A phenylalanine on a helix, lying among leucine, isoleucine and valine side chains and bordered by charged residues, marks the binding site on this target, an HPt domain-containing protein from Flavobacteriaceae. The binder is a nanobody. All structures here are modelled, so every effect on binding is a prediction rather than a measurement.

Target sequence: MGVYSIQKIDELSGGDADFALSIIQVFLEETPQDMYSLEQAIAAENHTLIYQAAHKIKPNVDLLGMVRTHQLILGIEQQGRSNGDLQQIRSDFAESKELLAKAMEQIKVDYKLD

Starting nanobody: QVQLVETGGGLVQAGGSLRLSCAASGNSSIRIFEGWFRQAPGKQRELVAAISERGTTNYADSVKGRFTISRDNTKGSVYLQMNSLKPEDTAVYYCAAIVYDDPIGLQRYWGRGTQVTVSS

Predicted complex (target, then binder):
Amino acid sequence: MGVYSIQKIDELSGGDADFALSIIQVFLEETPQDMYSLEQAIAAENHTLIYQAAHKIKPNVDLLGMVRTHQLILGIEQQGRSNGDLQQIRSDFAESKELLAKAMEQIKVDYKLD
Amino acid sequence: QVQLVETGGGLVQAGGSLRLSCAASGNSSIRIFEGWFRQAPGKQRELVAAISERGTTNYADSVKGRFTISRDNTKGSVYLQMNSLKPEDTAVYYCAAIVYDDPIGLQRYWGRGTQVTVSS
């Protein structure tokens, strides 16, 4: 299982390389902001904000074929919605953050981006 | 299900302007990307402009500085302002969207297209 996959992007872009690249560049630009928002929501122990932040990240990790990260973000989203276990949320967030960092670094290498 | 309908195409003289609109209808949760593509006869469909849910924009090199993509978040409509039109801009223009619908997941939708013809 790879760190990320562009299979869904290729399918959704219809094989248009410029569109695929634009999706990837937006992911790299926007994901740090989204992860920061989720981190701040968790630090505030605010389940509503946790839900909202995870909800925003969810489509992007799915789009990049990040199966484990998507599963973790789904769990965080559900725990935010249900006023769930903050310790589980913190644990899942820590793993998500590590996986996202690895994926973003690999994408930058693969696409020669800074 | 999302339906996309383009309007605003037509015949225009070189140097002129047109504004394309894309109206979206139907059930959808999150529109991740919206964009405009074009296809001239005998050519492959190509990206013209894209806009993310947060407003990050990308343009094909051939249209930078002349075309502007924008979105009205209140209506959920996407626009393409095309200025300084050239005969090589002649094509069918398609609106497209990538949508995330719980629990279905990621879906792509295309409009039916609108003809833009730029006469010299």

Numbering is sequential along each chain, not by an antibody scheme. Changes are always in the binder, and each mutant is compared with the template, the best design so far. At the start, the binder's CDR1 loop lies against target Phe19, Ile23, Val26 and Pro59, CDR2 meets target Glu30 and Asp34, and CDR3 reaches target Leu12, Lys58 and Leu63.

Does p.Ile32Leu + p.Phe33Tyr + p.Arg108Met reduce the binder's affinity for the target?

Prediction: No, it raises it greatly. In CDR1, Leu32 keeps the contact with target Pro59, while Tyr33 holds target Ile23 and Val26 and trades Phe19 for Leu63. In CDR3, Met108 gives up arginine's hydrogen bonds to the target backbone but packs against target Leu12, Ser13 and Phe19. A flexible nonpolar chain plausibly suits that greasy patch, though no change can be credited alone. This mutant becomes the template.

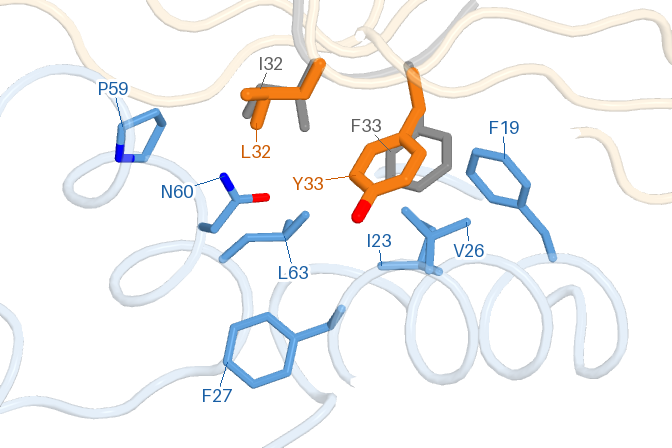
The changes p.Phe33Tyr and p.Ile32Leu near target Ile23, Val26, Pro59 and Leu63, with old side chains gray, new ones orange and target residues blue. Here and below, any dashes link polar atoms that lie close in one sampled model; the text goes by what most predictions agree on, which may be fewer bonds.

How does binding shift, if at all, with p.Leu32Glu + p.Tyr33Trp + p.Arg54Lys?

Prediction: It stays about level. Binder Glu32 still rests on target Pro59. Trp33 swaps target Val26 and Leu63 for Phe19 and a hydrogen bond to Ser22. In CDR2, Lys54 loses the hydrogen bond to target Gln33 but keeps the salt bridge with Asp34. Gains and losses may cancel, and the template stays.

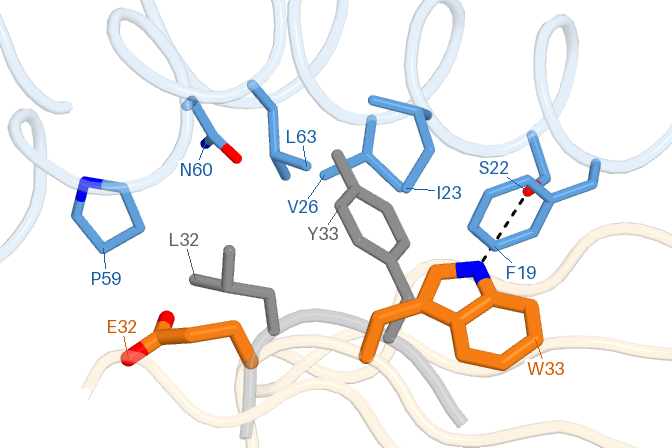
The changes p.Tyr33Trp and p.Leu32Glu near target Phe19, Ser22, Ile23 and Pro59.

Does p.Ile30Thr + p.Leu106Phe make the binder bind better?

Prediction: Yes, binding goes up. In CDR1, Thr30 loses isoleucine's contact with target His55 and finds no steady partner. In CDR3, Phe106 keeps target Asp62 and Leu63 and also covers Lys8, Leu12 and Pro59. The broad ring is the likelier source of the gain, although the changes are not tested apart. Both enter the template.

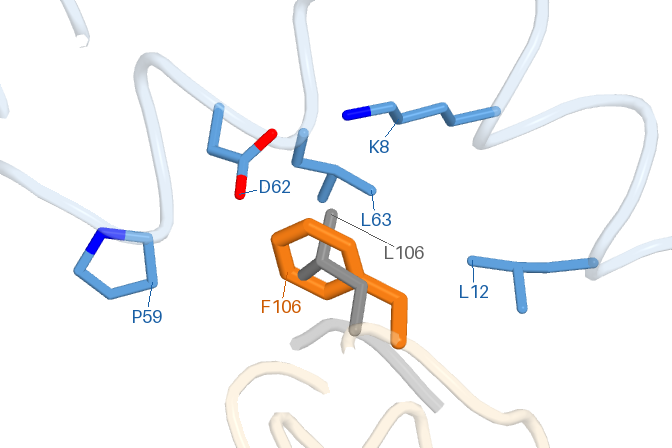
The change p.Leu106Phe among target Lys8, Leu12, Pro59, Asp62 and Leu63.

Does p.Arg54Ile + p.Ile98Leu + p.Tyr100Phe render the binder less effective at binding?

Prediction: Yes, far less effective. Binder Ile54 cannot reproduce arginine's bonds to target Glu30, Gln33 and Asp34, and the whole nanobody shifts. In CDR3, Leu98 trades target Leu12 for Ile23, and Phe100 moves from target Pro59 to Val26, Glu30 and Lys56. Losing the charged anchor may unseat the binder, but the changes cannot be separated here. None is kept.

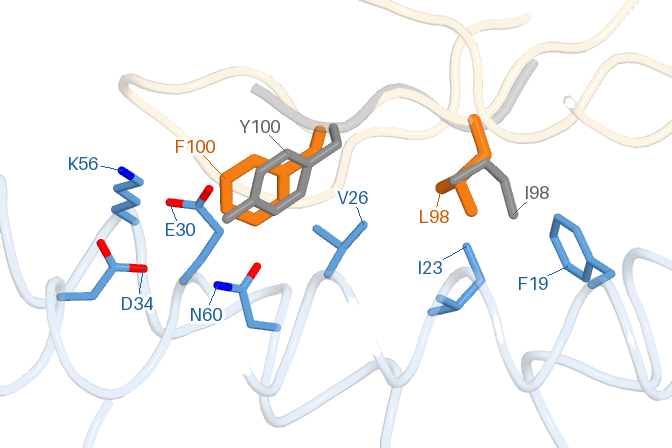
The changes p.Tyr100Phe and p.Ile98Leu, with the old binder laid onto the new pose, near target Phe19, Ile23, Val26, Glu30 and Lys56.

Does p.Leu32Phe + p.Ser52Lys + p.Asn58Thr lower affinity?

Prediction: Yes, it lowers it sharply. Binder Phe32 leaves target Pro59 for Asn60 and Leu63, the residues that neighboring Tyr33 now loses, which suggests the rings compete. In CDR2, Lys52 lacks serine's hydrogen bond to target Glu30 and forms no salt bridge in its place. Binder Thr58 touches target Ser22, as asparagine does. The template stands.

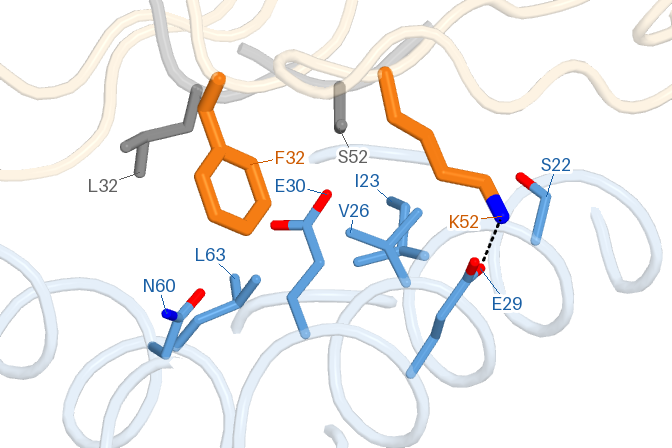
The changes p.Ser52Lys and p.Leu32Phe near target Val26, Glu30, Asn60 and Leu63.

Which way, if any, does binding move with p.Tyr33Lys + p.Tyr100Leu + p.Phe106Asp?

Prediction: It moves far downward. Binder Lys33 keeps only target Ile23, losing Val26, Leu63 and a hydrogen bond to Asn60. Leu100 still lies on target Pro59 and adds Lys58. Asp106 abandons most of the ring's packing and brings a negative charge close to target Asp62. Putting charges on largely nonpolar surfaces probably explains much of the loss. The template is retained.

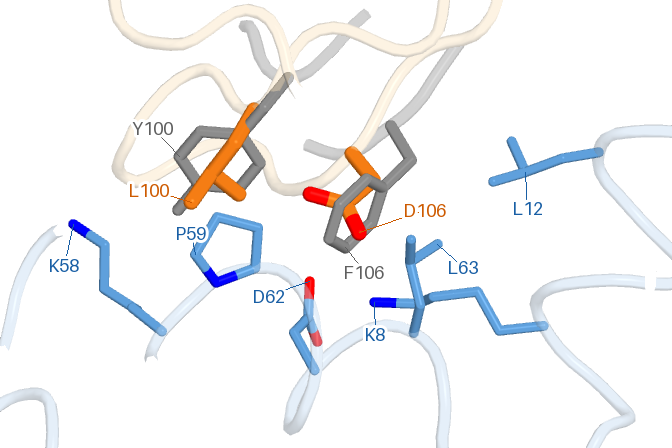
The changes p.Phe106Asp and p.Tyr100Leu near target Lys58, Pro59, Asp62 and Leu63.

Is binding any better with p.Asn58Lys?

Prediction: Yes, binding improves. At this CDR2 position, asparagine touches only target Ser22. Lysine also lays its long chain along target Gln25 and Val26 and ends in a salt bridge with Glu29. The change stands alone, so the gain belongs to it, probably because it offers both reach and a complementary charge. It joins the template.

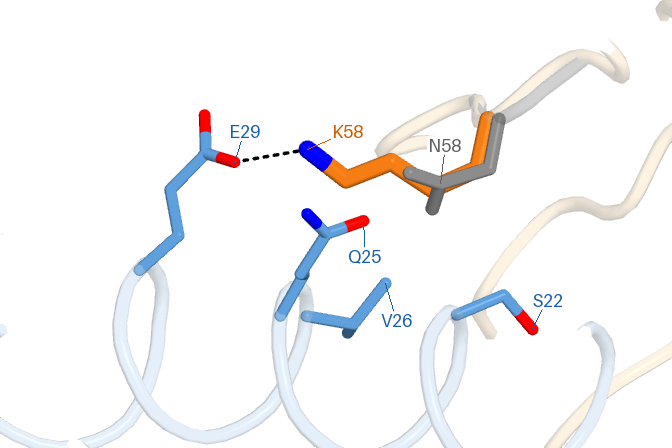
The change p.Asn58Lys beside target Ser22, Gln25, Val26 and Glu29.

Does p.Thr56Leu + p.Tyr100Ala leave the binder less effective?

Prediction: Yes, less effective. In CDR2, Thr56 packs against target Val26 and hydrogen bonds to Glu30. Leucine keeps the packing but sets a nonpolar group against target Glu29 and Glu30, with no hydroxyl to offer. Binder Ala100 only grazes target Pro59, where tyrosine rests. Either loss could contribute, and neither change is adopted.

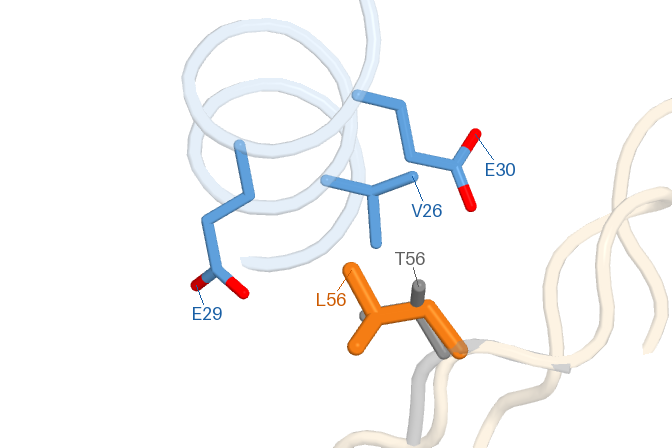
The change p.Thr56Leu beside target Val26, Glu29 and Glu30.

Does affinity drop with p.Tyr33Leu + p.Thr56Ile?

Prediction: Yes, it drops steeply. Binder Leu33 touches target Phe19 and Ile23 but loses Val26, Leu63 and the hydrogen bond to Asn60. Ile56 is branched like threonine, yet cannot hydrogen bond to target Glu30. A new salt bridge between binder Glu53 and target Lys56 does not compensate. Being nonpolar seems insufficient at these positions, and the template stays.

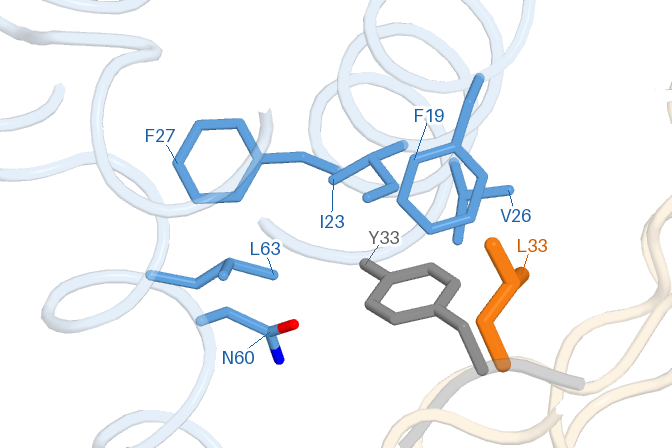
The change p.Tyr33Leu near target Phe19, Ile23, Val26, Asn60 and Leu63.

How does binding respond to p.Ser52Ile?

Prediction: It shifts far downward. Binder Ser52 donates a hydrogen bond to target Glu30, and with isoleucine there the model finds no reliable placement for the nanobody, so new contacts cannot be described. Together with the earlier lysine, this suggests that the position needs a small side chain, a hydroxyl, or both. Serine remains.

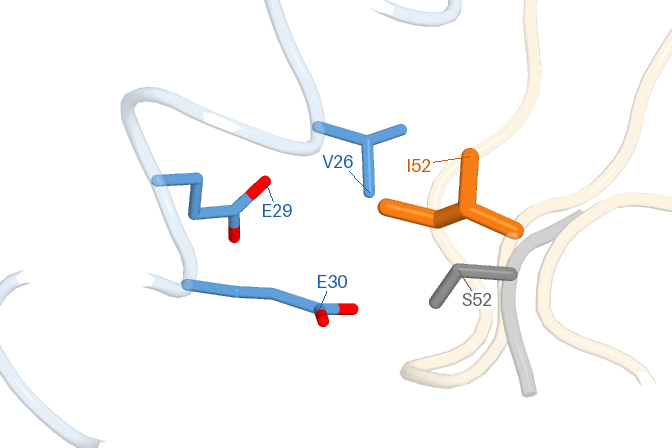
The change p.Ser52Ile with target Val26, Glu29 and Glu30.

Does p.Thr56Lys + p.Phe106Met help the binder hold the target?

Prediction: No, it binds much worse. Binder Lys56 gains a salt bridge with target Glu29 but forfeits the hydrogen bond to Glu30, as leucine and isoleucine do here. Met106 keeps target Leu12, Pro59 and Leu63 while losing Lys8 and Asp62. An added charge pair evidently does not guarantee a gain. The template is unchanged.

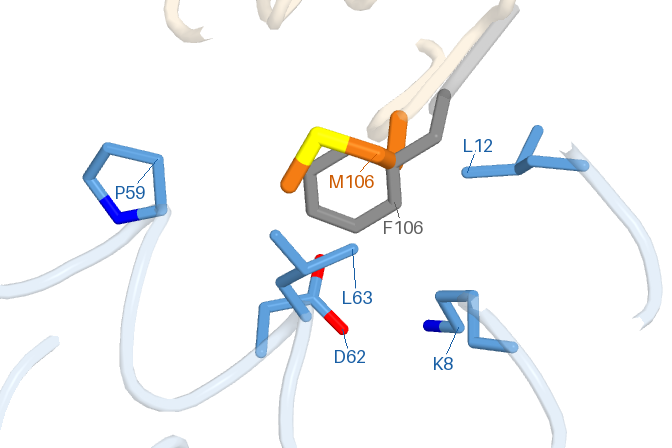
The change p.Phe106Met among target Lys8, Leu12, Pro59, Asp62 and Leu63.

Is the binder less effective with p.Tyr33Arg + p.Phe106Trp?

Prediction: Yes, by a wide margin. Binder Arg33 touches only target Val26, while Trp106 keeps all of phenylalanine's partners except target Asp62. Elsewhere, binder Leu32 leaves target Pro59, and binder Lys58 leaves target Gln25 and Val26. The contacts point more toward arginine, though the bulkier ring may share the blame. Neither is carried forward.

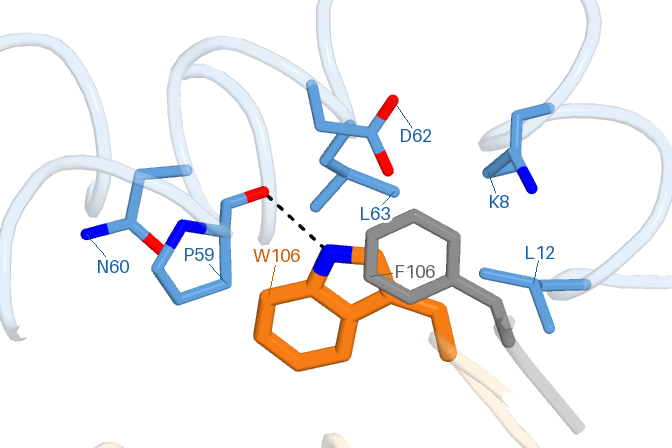
The change p.Phe106Trp among target Lys8, Leu12, Pro59, Asp62 and Leu63.

Does p.Arg54Lys + p.Phe106Arg reduce affinity?

Prediction: Yes, it reduces it. Binder Lys54 again keeps the salt bridge with target Asp34 and loses Gln33. Arg106 pairs with target Asp62, but approaches the like charge of Lys8 and gives up Pro59 and Leu63. Since Lys54 also appears in a mutant that holds level, losing the ring is the likelier cause. The template stands.

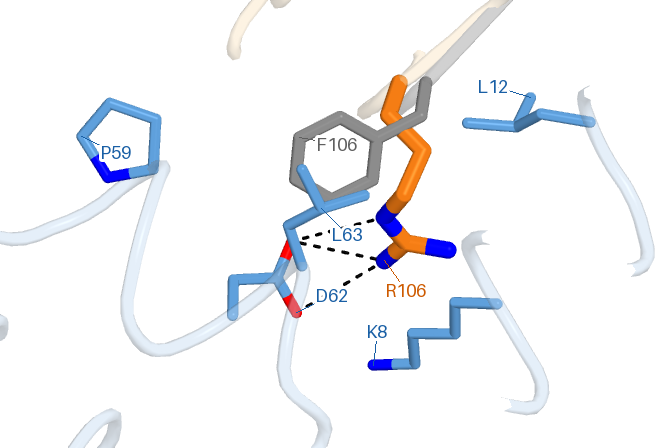
The change p.Phe106Arg near target Lys8, Leu12 and Asp62.

What shift in binding, if any, comes with p.Tyr100Val?

Prediction: It hardly shifts. Binder Tyr100 rests on target Pro59, which the shorter valine merely brushes. The ring therefore seems to contribute little, which hints that the earlier loss with Ala100 owes more to its companion, binder Leu56. The template keeps tyrosine.

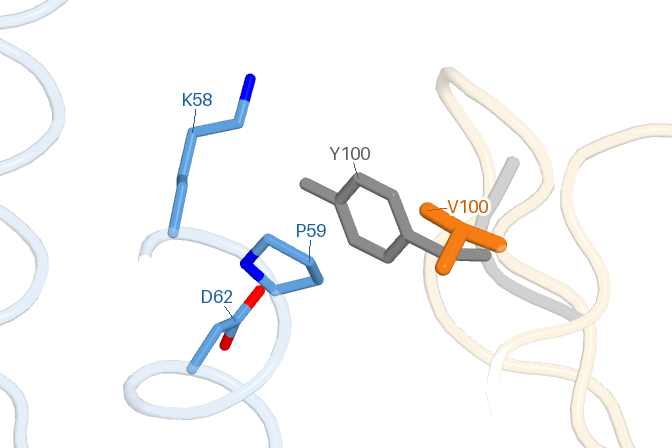
The change p.Tyr100Val near target Lys58, Pro59 and Asp62.

Does p.Tyr100Asp + p.Asp102Pro + p.Met108Arg improve binding?

Prediction: No, it binds worse. Binder Asp100 scarcely reaches target Pro59, and Pro102, also in CDR3, loses the salt bridge with target Lys58. Restoring Arg108 recovers a hydrogen bond to the backbone of target Leu12 but sacrifices packing on Ser13 and Phe19. The lost bridge and the lost packing may both matter. The template stays.

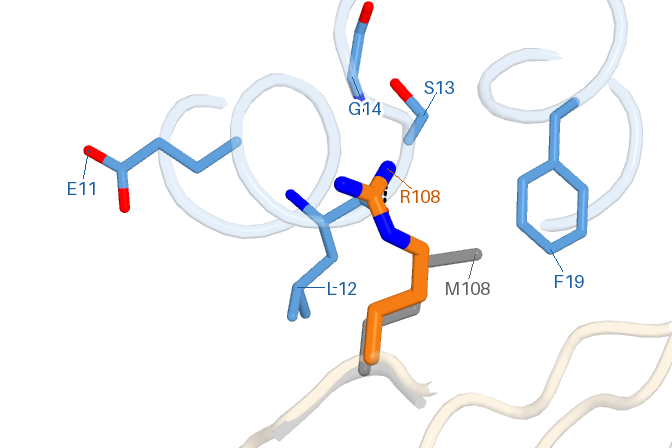
The change p.Met108Arg near target Glu11, Leu12, Ser13 and Phe19.

Does p.Tyr100Phe make the binder less effective?

Prediction: No, it is about equally effective. Without the hydroxyl, the ring slips off target Pro59 and just skims Asp62. This agrees with the valine result and suggests that the earlier large loss involving Phe100 depends on the changes at binder positions 54 or 98. The template is kept.

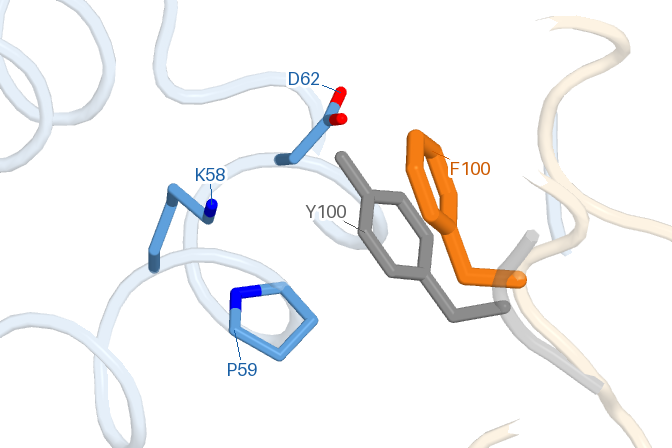
The change p.Tyr100Phe near target Lys58, Pro59 and Asp62.

The best design overall carries p.Ile30Thr + p.Ile32Leu + p.Phe33Tyr + p.Asn58Lys + p.Leu106Phe + p.Arg108Met. It is predicted to bind far better than the starting nanobody, with a confidently modelled interface.

Final nanobody: QVQLVETGGGLVQAGGSLRLSCAASGNSSTRLYEGWFRQAPGKQRELVAAISERGTTKYADSVKGRFTISRDNTKGSVYLQMNSLKPEDTAVYYCAAIVYDDPIGFQMYWGRGTQVTVSS

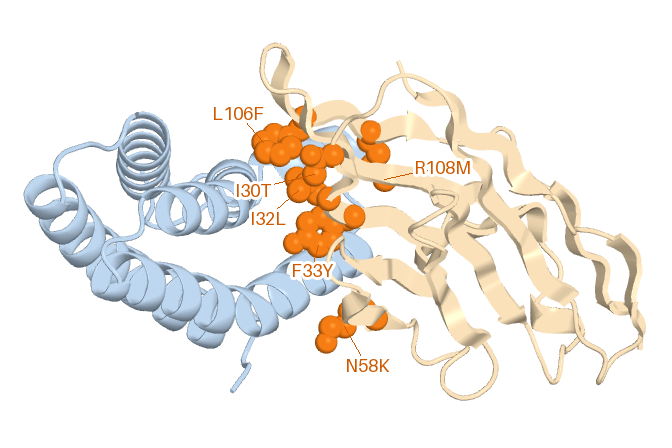
The whole final complex, with the target pale blue, the binder pale orange and side chains that differ from the start as orange spheres.

The predictions favor a binder that covers this target's nonpolar center. They prefer an aromatic residue, tyrosine in the best design, at binder position 33 against target Ile23, Val26 and Leu63, phenylalanine at binder 106 across target Leu12, Pro59 and Leu63, and methionine at binder 108 beside target Phe19. These preferences come from combined changes, so individual shares remain uncertain.

Along the acidic edge, they favor small hydroxyl side chains at binder 52 and 56 for target Glu30, a positive charge at binder 54 for target Asp34, and lysine at binder 58 for target Glu29. Binder Asp102, paired with target Lys58, looks worth keeping, while binder 100 accepts valine or phenylalanine with little predicted effect. The models argue against charges at binder 33 or 106, against bulkier residues at 52 or 56, and against trading broad packing or a hydrogen bond to target Glu30 for a new salt bridge.